Target, an anti-sigma factor antagonist: MAETEGAAVPERLLITRTTTGDGVSLVVLAGEVDLDGSGRLREVLLASVESAPGTVVDFGEVGFLDSSGINVLISAHRAAESRGVWFRLAAPRDAVERVLRLVGVDALIPCYPSVERALTA

Starting nanobody, numbered sequentially along its chain: QVQLVESGGGLVQPGGRLRLSCAASGFTYPIIAAQWYRQSPGTERELVAAINIERGKTDYGDSVKGRFTISRDNAKTTVYLEMNSLKPEDTATYYCSAFVDYQFYWGRGTQVTVSS

Backbone model:
Amino acid sequence: MAETEGAAVPERLLITRTTTGDGVSLVVLAGEVDLDGSGRLREVLLASVESAPGTVVDFGEVGFLDSSGINVLISAHRAAESRGVWFRLAAPRDAVERVLRLVGVDALIPCYPSVERALTA
Amino acid sequence: QVQLVESGGGLVQPGGRLRLSCAASGFTYPIIAAQWYRQSPGTERELVAAINIERGKTDYGDSVKGRFTISRDNAKTTVYLEMNSLKPEDTATYYCSAFVDYQFYWGRGTQVTVSS
């Protein structure tokens, strides 16, 4: 614990949020979604849900997703439901798609093979 | 309220075997899905094994496939990791995560050390 306070740690998760012409929030992720990045991701997704009629989370450049990251997605989905806005996942690949399917999140949160499909659903 | 407690870690010789347990308590509904992860100092946490009890499916990381088996008890309150043919490269802290009461929880981890 003390060693990490004094040392720089490279960012393993990059988060980019943009807004489409229709006001939909597009949150693009790159890297690894785990405990280290979960706090920042939670803040971004909750802000998106609060300010937009819909949110798409793009997993196209995500190589790893664990239970901490999944909890963030579940929290954001529940927040979206309570506000009457939609929340969709897009473009999960390989290991991420396997984890979402194995856990059953794909039955809970709408998931699409591409951002284009998530935006037009 | 929900707690997961790992046990069964320890020191073992190469080629040996261990069985890890992950016991859940404090829940209303039992385990639906669970995973084992591991992490060595200076490395990223990696998925070792996963089970979805409702869908009857398991999956394994490439480095442990054929040597490790994930399973659970009939009451769905405990998840196991049977570890065979252990190698020094398997040395890590092993963490359980389980989907219980509509959320994933993490255990504190148990150390596995494979060395002579």

All structures and outcomes here were computed, so every verdict rests on a predicted interface rather than a measured affinity.

## Round 1: D59->Y and F99->Y

In the starting nanobody, the first parent, D59 of CDR2 formed a salt bridge with target R98, and F99 of CDR3 lay against target I74. Both became tyrosine. The prediction for the pair was that binding went down, so the parent was kept.

The variant could not be placed reliably on the target. Losing the charge pair or bringing a hydroxyl near a nonpolar residue may have been responsible.

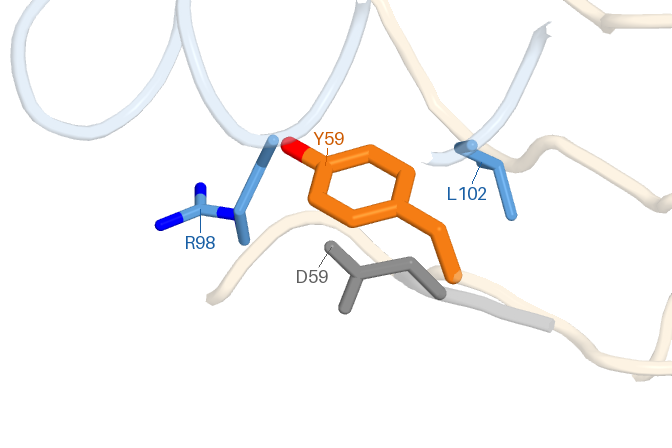
D59->Y near target R98 and L102, with the variant laid onto the parent's pose, the old side chain gray, the new one orange and target residues blue. The close-ups each come from a single predicted structure, whose polar contacts are dashed; a bond that most other predictions lack is treated as absent in the text.

## Round 2: F104->Y

F104, in CDR3, nestled against target S67, I70 and V103, while its backbone hydrogen-bonded to target N71. With F104->Y, predicted binding fell, and the replacement was dropped.

No dependable binding mode emerged. Tyrosine adds only a hydroxyl, which suggests that this largely nonpolar site lacked room or a partner for it.

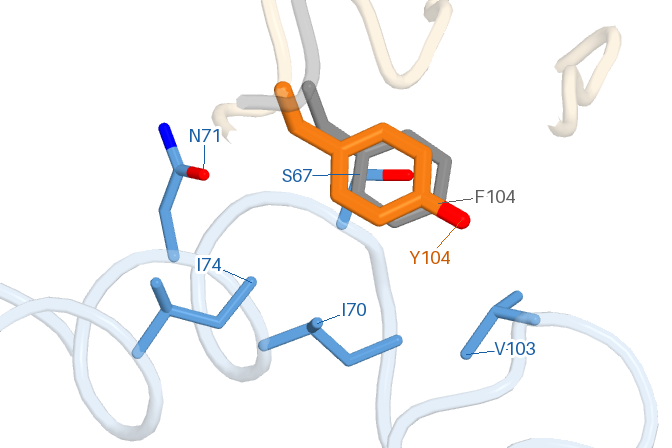
F104->Y with target S67, I70, N71, I74 and V103.

## Round 3: Q103->G and F104->K

Binder Q103 only grazed target N71, whereas its neighbor F104 sat against target I70 and V103. With Q103->G and F104->K, the nanobody was predicted to rank below the parent, which stayed.

Its position on the target was uncertain. Lysine would bring a charge to a greasy surface, and glycine could loosen CDR3; either might have contributed.

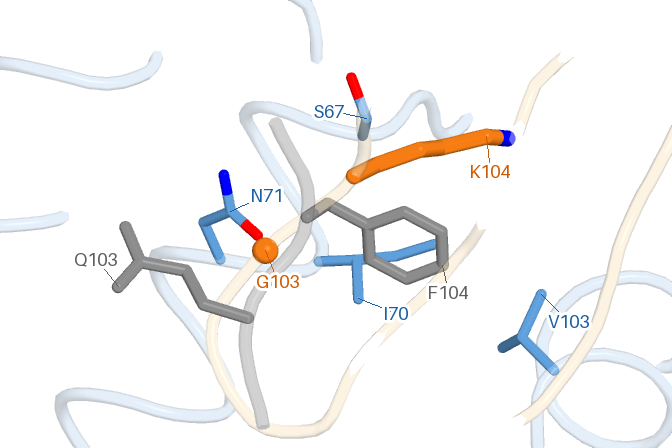
F104->K and Q103->G with target S67, I70, N71 and V103.

## Round 4: S97->P

At the base of CDR3, S97 hydrogen-bonded to target S67. Variant S97->P behaved as a compromised binder in the prediction and was set aside.

The complex was poorly defined. Proline has neither serine's hydroxyl nor a backbone NH, so it may have removed the bond and disturbed the strand leading into the loop.

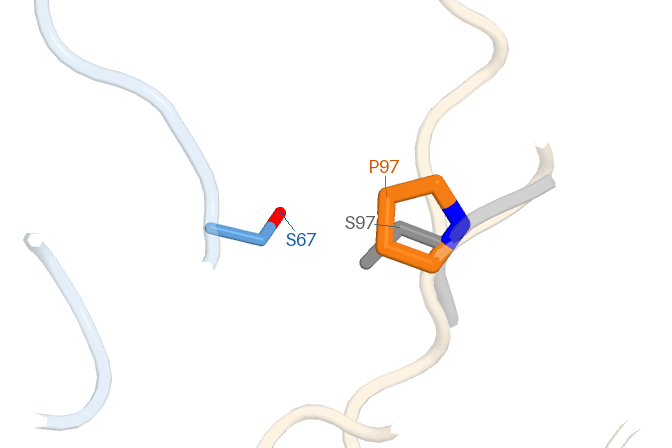
S97->P beside target S67.

## Round 5: F99->L

Leucine replaced the ring of binder F99, which had rested on target I74. The call for F99->L was that predicted binding stayed about level, and the parent retained phenylalanine.

L99 made only a glancing contact with target V103. The ring's contact with I74 was apparently dispensable, at least when another nonpolar side chain took its place.

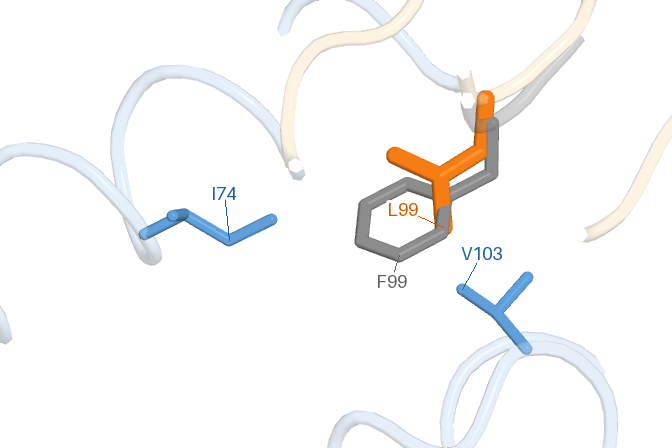
F99->L with target I74 and V103.

## Round 6: S97->F

Binder S97, the small hydrogen-bonding partner of target S67, became phenylalanine. Computed binding declined with S97->F, and serine was kept.

No trustworthy arrangement of the complex was found. Like proline, phenylalanine lacks the hydroxyl, and its bulk probably crowded a spot where the two proteins approached closely.

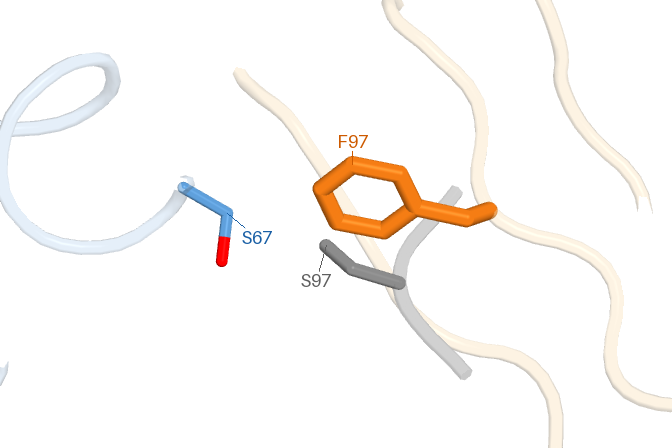
S97->F beside target S67.

## Round 7: F104->L

The ring of binder F104, lying against target S67, I70 and V103, gave way to a branched aliphatic group. With F104->L, the binder was expected to rank below the parent, and it went no further.

The variant found no settled position. Hydrophobicity alone seemed insufficient here, and the breadth and flatness of the ring probably mattered too.

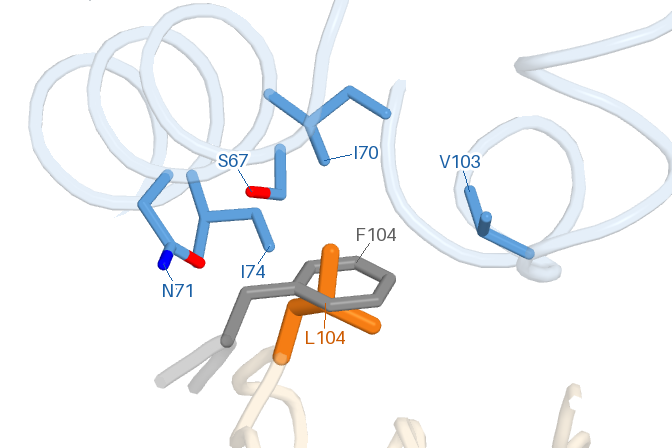
F104->L with target S67, I70, N71, I74 and V103.

## Round 8: K57->W and Q103->T

K57 of CDR2 brushed target L102, and Q103 of CDR3 brushed target N71. The variant carrying K57->W and Q103->T was modelled as a poorer binder, so neither replacement was kept.

Its docking was unreliable, which such light original contacts did not explain. A bulky tryptophan or a beta-branched threonine might have altered its loop, but the effects could not be separated.

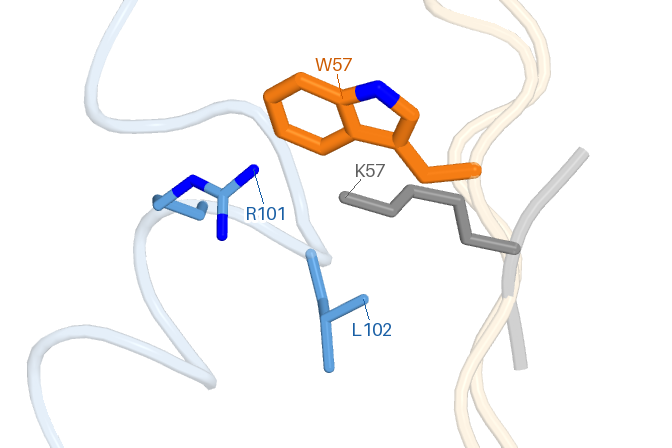
K57->W near target R101 and L102.

## Round 9: N52->L

N52, in CDR2, both leaned on target L102 and hydrogen-bonded to its backbone. For N52->L, the predicted direction of binding was down, and the parent stood.

No convincing complex formed in the model. Leucine is close to asparagine in size but has no side-chain amide, so the lost hydrogen bond was a likely cause.

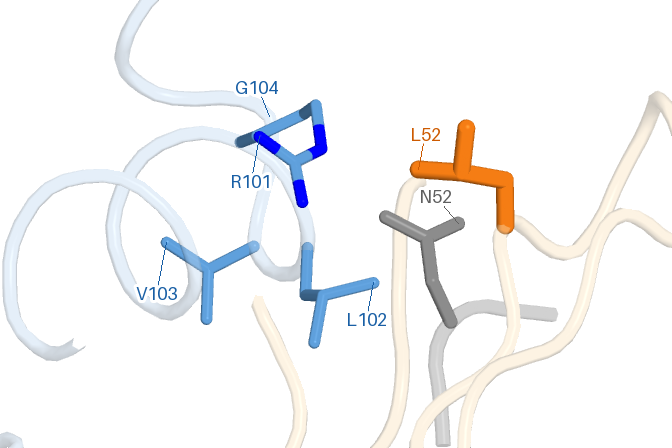
N52->L with target R101, L102, V103 and G104.

## Round 10: F104->R

Arginine took the place of binder F104 against target S67, I70 and V103. Predicted binding dropped with F104->R, and the replacement was discarded.

The binding mode was left in doubt. Although arginine has a flat end, that end is charged and costly to strip of water, probably a poor match for isoleucine and valine.

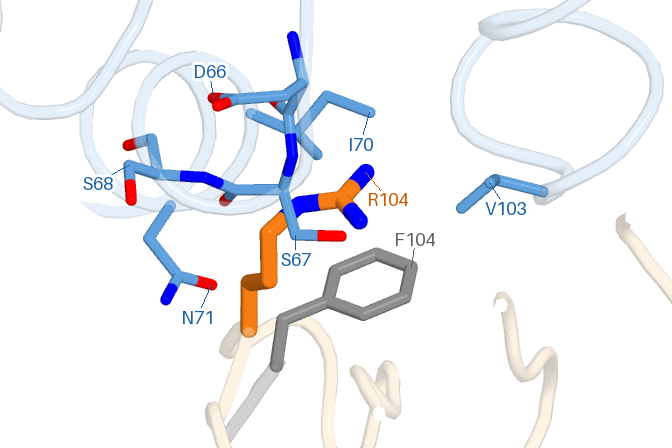
F104->R, with the variant laid onto the parent's pose, among target D66, S67, S68, I70, N71 and V103.

## Round 11: I51->Q

I51, in CDR2, had only a marginal contact with target L102. With I51->Q, the nanobody likely ranked below the parent in predicted binding, and isoleucine stayed.

The variant could not be positioned with confidence, and the contacts offered little explanation. This residue commonly faces a nanobody's core, so a polar replacement may have weakened the support for CDR2.

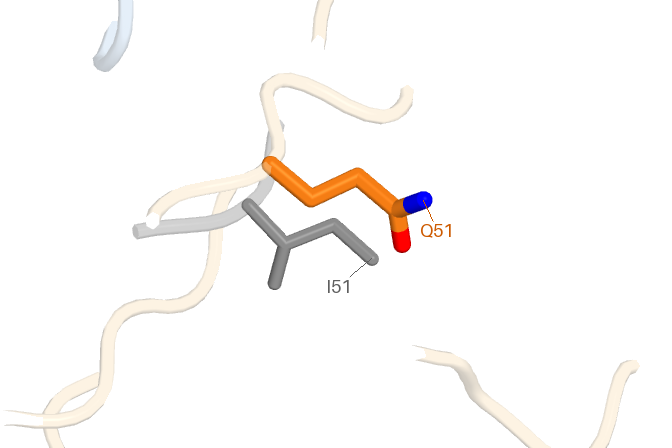
The binder replacement I51->Q, with no target residue close enough to be drawn.

## Round 12: K57->E

Binder K57, in light contact with target L102, had its charge reversed. Variant K57->E behaved as an improved binder in the prediction and became the new parent.

E57 still only skimmed L102. Elsewhere, binder A33 came to rest against target V103 and binder Y37 gained a hydrogen bond to the backbone of target S67, while binder R55 lost its salt bridge with target D106. Glutamate may have suited the positive neighborhood of target R98 and R101 better than lysine, although it formed no salt bridge itself.

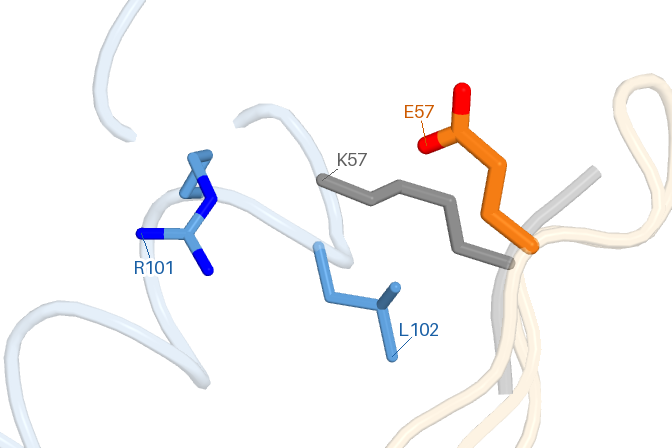
K57->E near target R101 and L102.

## Round 13: I32->K and F104->Y

In the E57 parent, I32 of CDR1 grazed target V103, and F104 held its place against target S67, I70 and V103. The computed call for I32->K with F104->Y was weaker binding, and both were dropped.

No reliable placement resulted. F104->Y had already been unfavorable alone, so little could be concluded about the lysine.

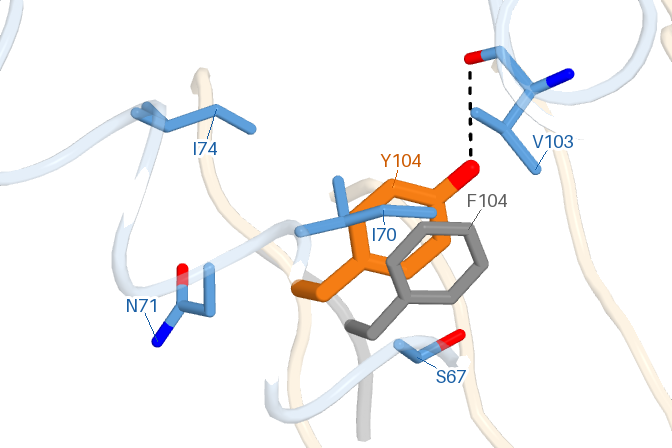
F104->Y with target S67, I70, N71, I74 and V103.

## Round 14: I31->M

I31, in CDR1, had no persistent contact with the target. With I31->M, modelled binding went down, leaving the parent unchanged.

The complex became uncertain for reasons the contacts did not reveal. An effect on the shape of CDR1 was one possibility.

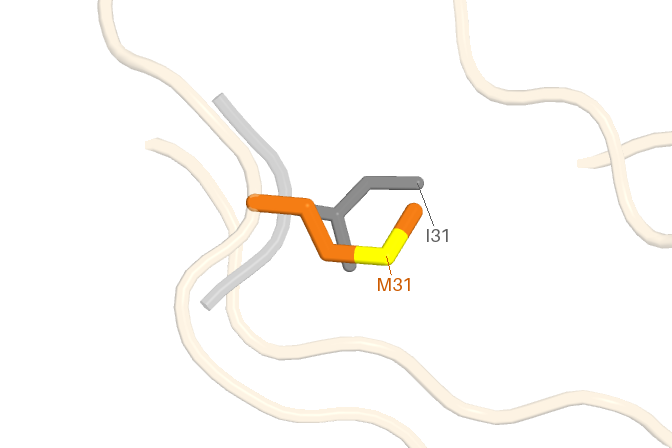
The binder replacement I31->M, with no target residue near enough to be shown.

## Round 15: I51->V and S97->E

Binder I51 lay at the fringe of target L102, and binder S97 hydrogen-bonded to target S67. With I51->V and S97->E, the variant was predicted to rank far below the parent and was discarded.

It had no well-defined pose. A longer, charged side chain at position 97 may have fitted poorly, in keeping with the other losses of serine there. Yet position 51 had also been sensitive, so the valine could not be cleared.

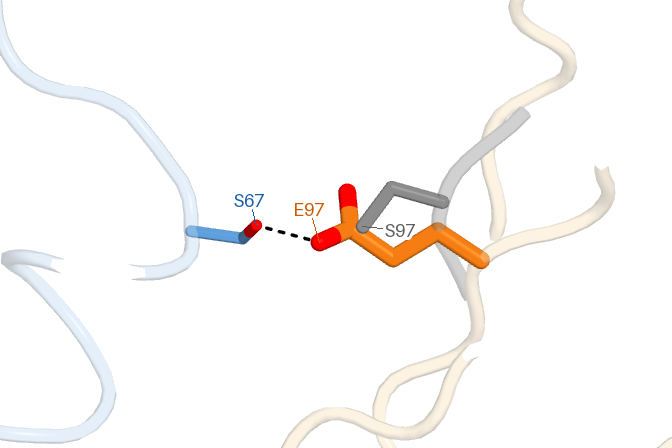
S97->E beside target S67.

## Round 16: F99->M and Y102->W

In CDR3, F99 lay against target I74 and Y102 against target L108. The variant with F99->M and Y102->W was modelled as a greatly improved binder and became the parent, retaining E57.

M99 touched target I74 and V103 only lightly, while W102 spread across target I74, G104, V105 and L108. The larger indole plausibly covered more of this nonpolar patch, with flexible methionine making room. Neither replacement was tried alone, so the gain belonged to the pair.

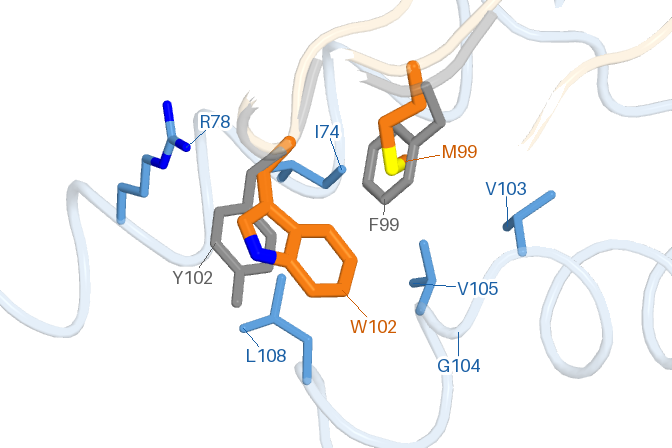
Y102->W and F99->M with target I74, R78, V103, G104, V105 and L108.

## Round 17: N52->G and F104->N

Binder N52 contacted target L102 and bonded to its backbone, while binder F104 covered target S67, I70 and V103. The call for N52->G with F104->N was a steep fall in predicted binding, and the parent was kept.

The nanobody shifted on the target. G52 scarcely reached L102, and N104 hydrogen-bonded to S67 without the ring's nonpolar contacts. Binder I32 now met target V103, E57 met target R101, and R55 regained its salt bridge with target D106. However, binder A33, Q35 and Y37 lost their respective contacts with target V103, S67 and F64. Removing both anchors probably let the binder slide, though their shares were not separable.

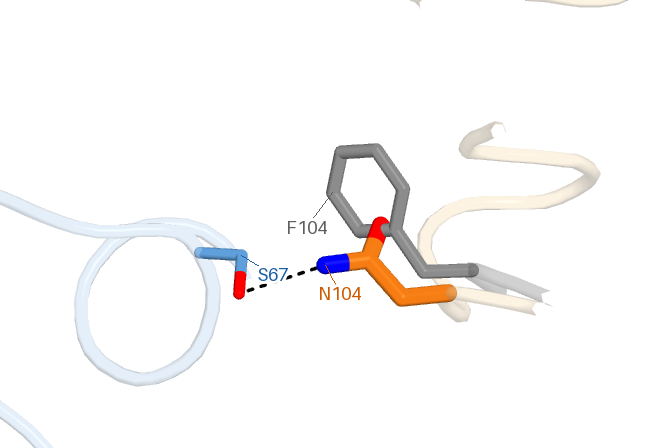
F104->N beside target S67, with the parent laid onto the variant's pose.

## What the predictions favor

The best design came from round 16 and carried K57->E, F99->M and Y102->W. Its interface was modelled with confidence, and its predicted binding ranked far above that of the starting nanobody.

Final sequence: QVQLVESGGGLVQPGGRLRLSCAASGFTYPIIAAQWYRQSPGTERELVAAINIERGETDYGDSVKGRFTISRDNAKTTVYLEMNSLKPEDTATYYCSAMVDWQFYWGRGTQVTVSS

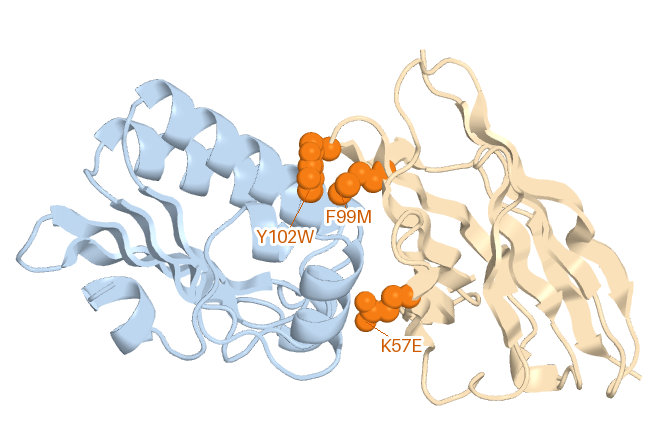
The whole final complex, with the target pale blue, the binder pale orange and the side chains that differ from the start as orange spheres.

Against this target, the predictions favor nonpolar cover for a hydrophobic surface, held in register by hydrogen bonds. Phenylalanine at binder position 104 suited target I70 and V103 better than the hydroxylated, smaller or charged alternatives tried. Tryptophan at 102, paired with methionine at 99, suited the patch formed by target I74, G104, V105 and L108.

Around target S67, the models favor a small serine at binder position 97. Binder Q35, Y37 and W106, never varied, supplied further hydrogen bonds to target S67 and S68, with the aromatic residues also lying against target D66. In CDR2, the models favor asparagine at 52 for the backbone of target L102, alongside R55, which bonded to the target backbone at R101 and L102. Acidic residues appear to suit this basic edge: glutamate at 57 was preferred to lysine, and D59 paired with target R98.

The predictions argue against charge or added polarity at binder position 104, bulk or proline at 97, and loss of the amide at 52. They also counsel care at binder I31 and I51, where replacements lowered predicted binding even though the original residues made little or no contact with the target.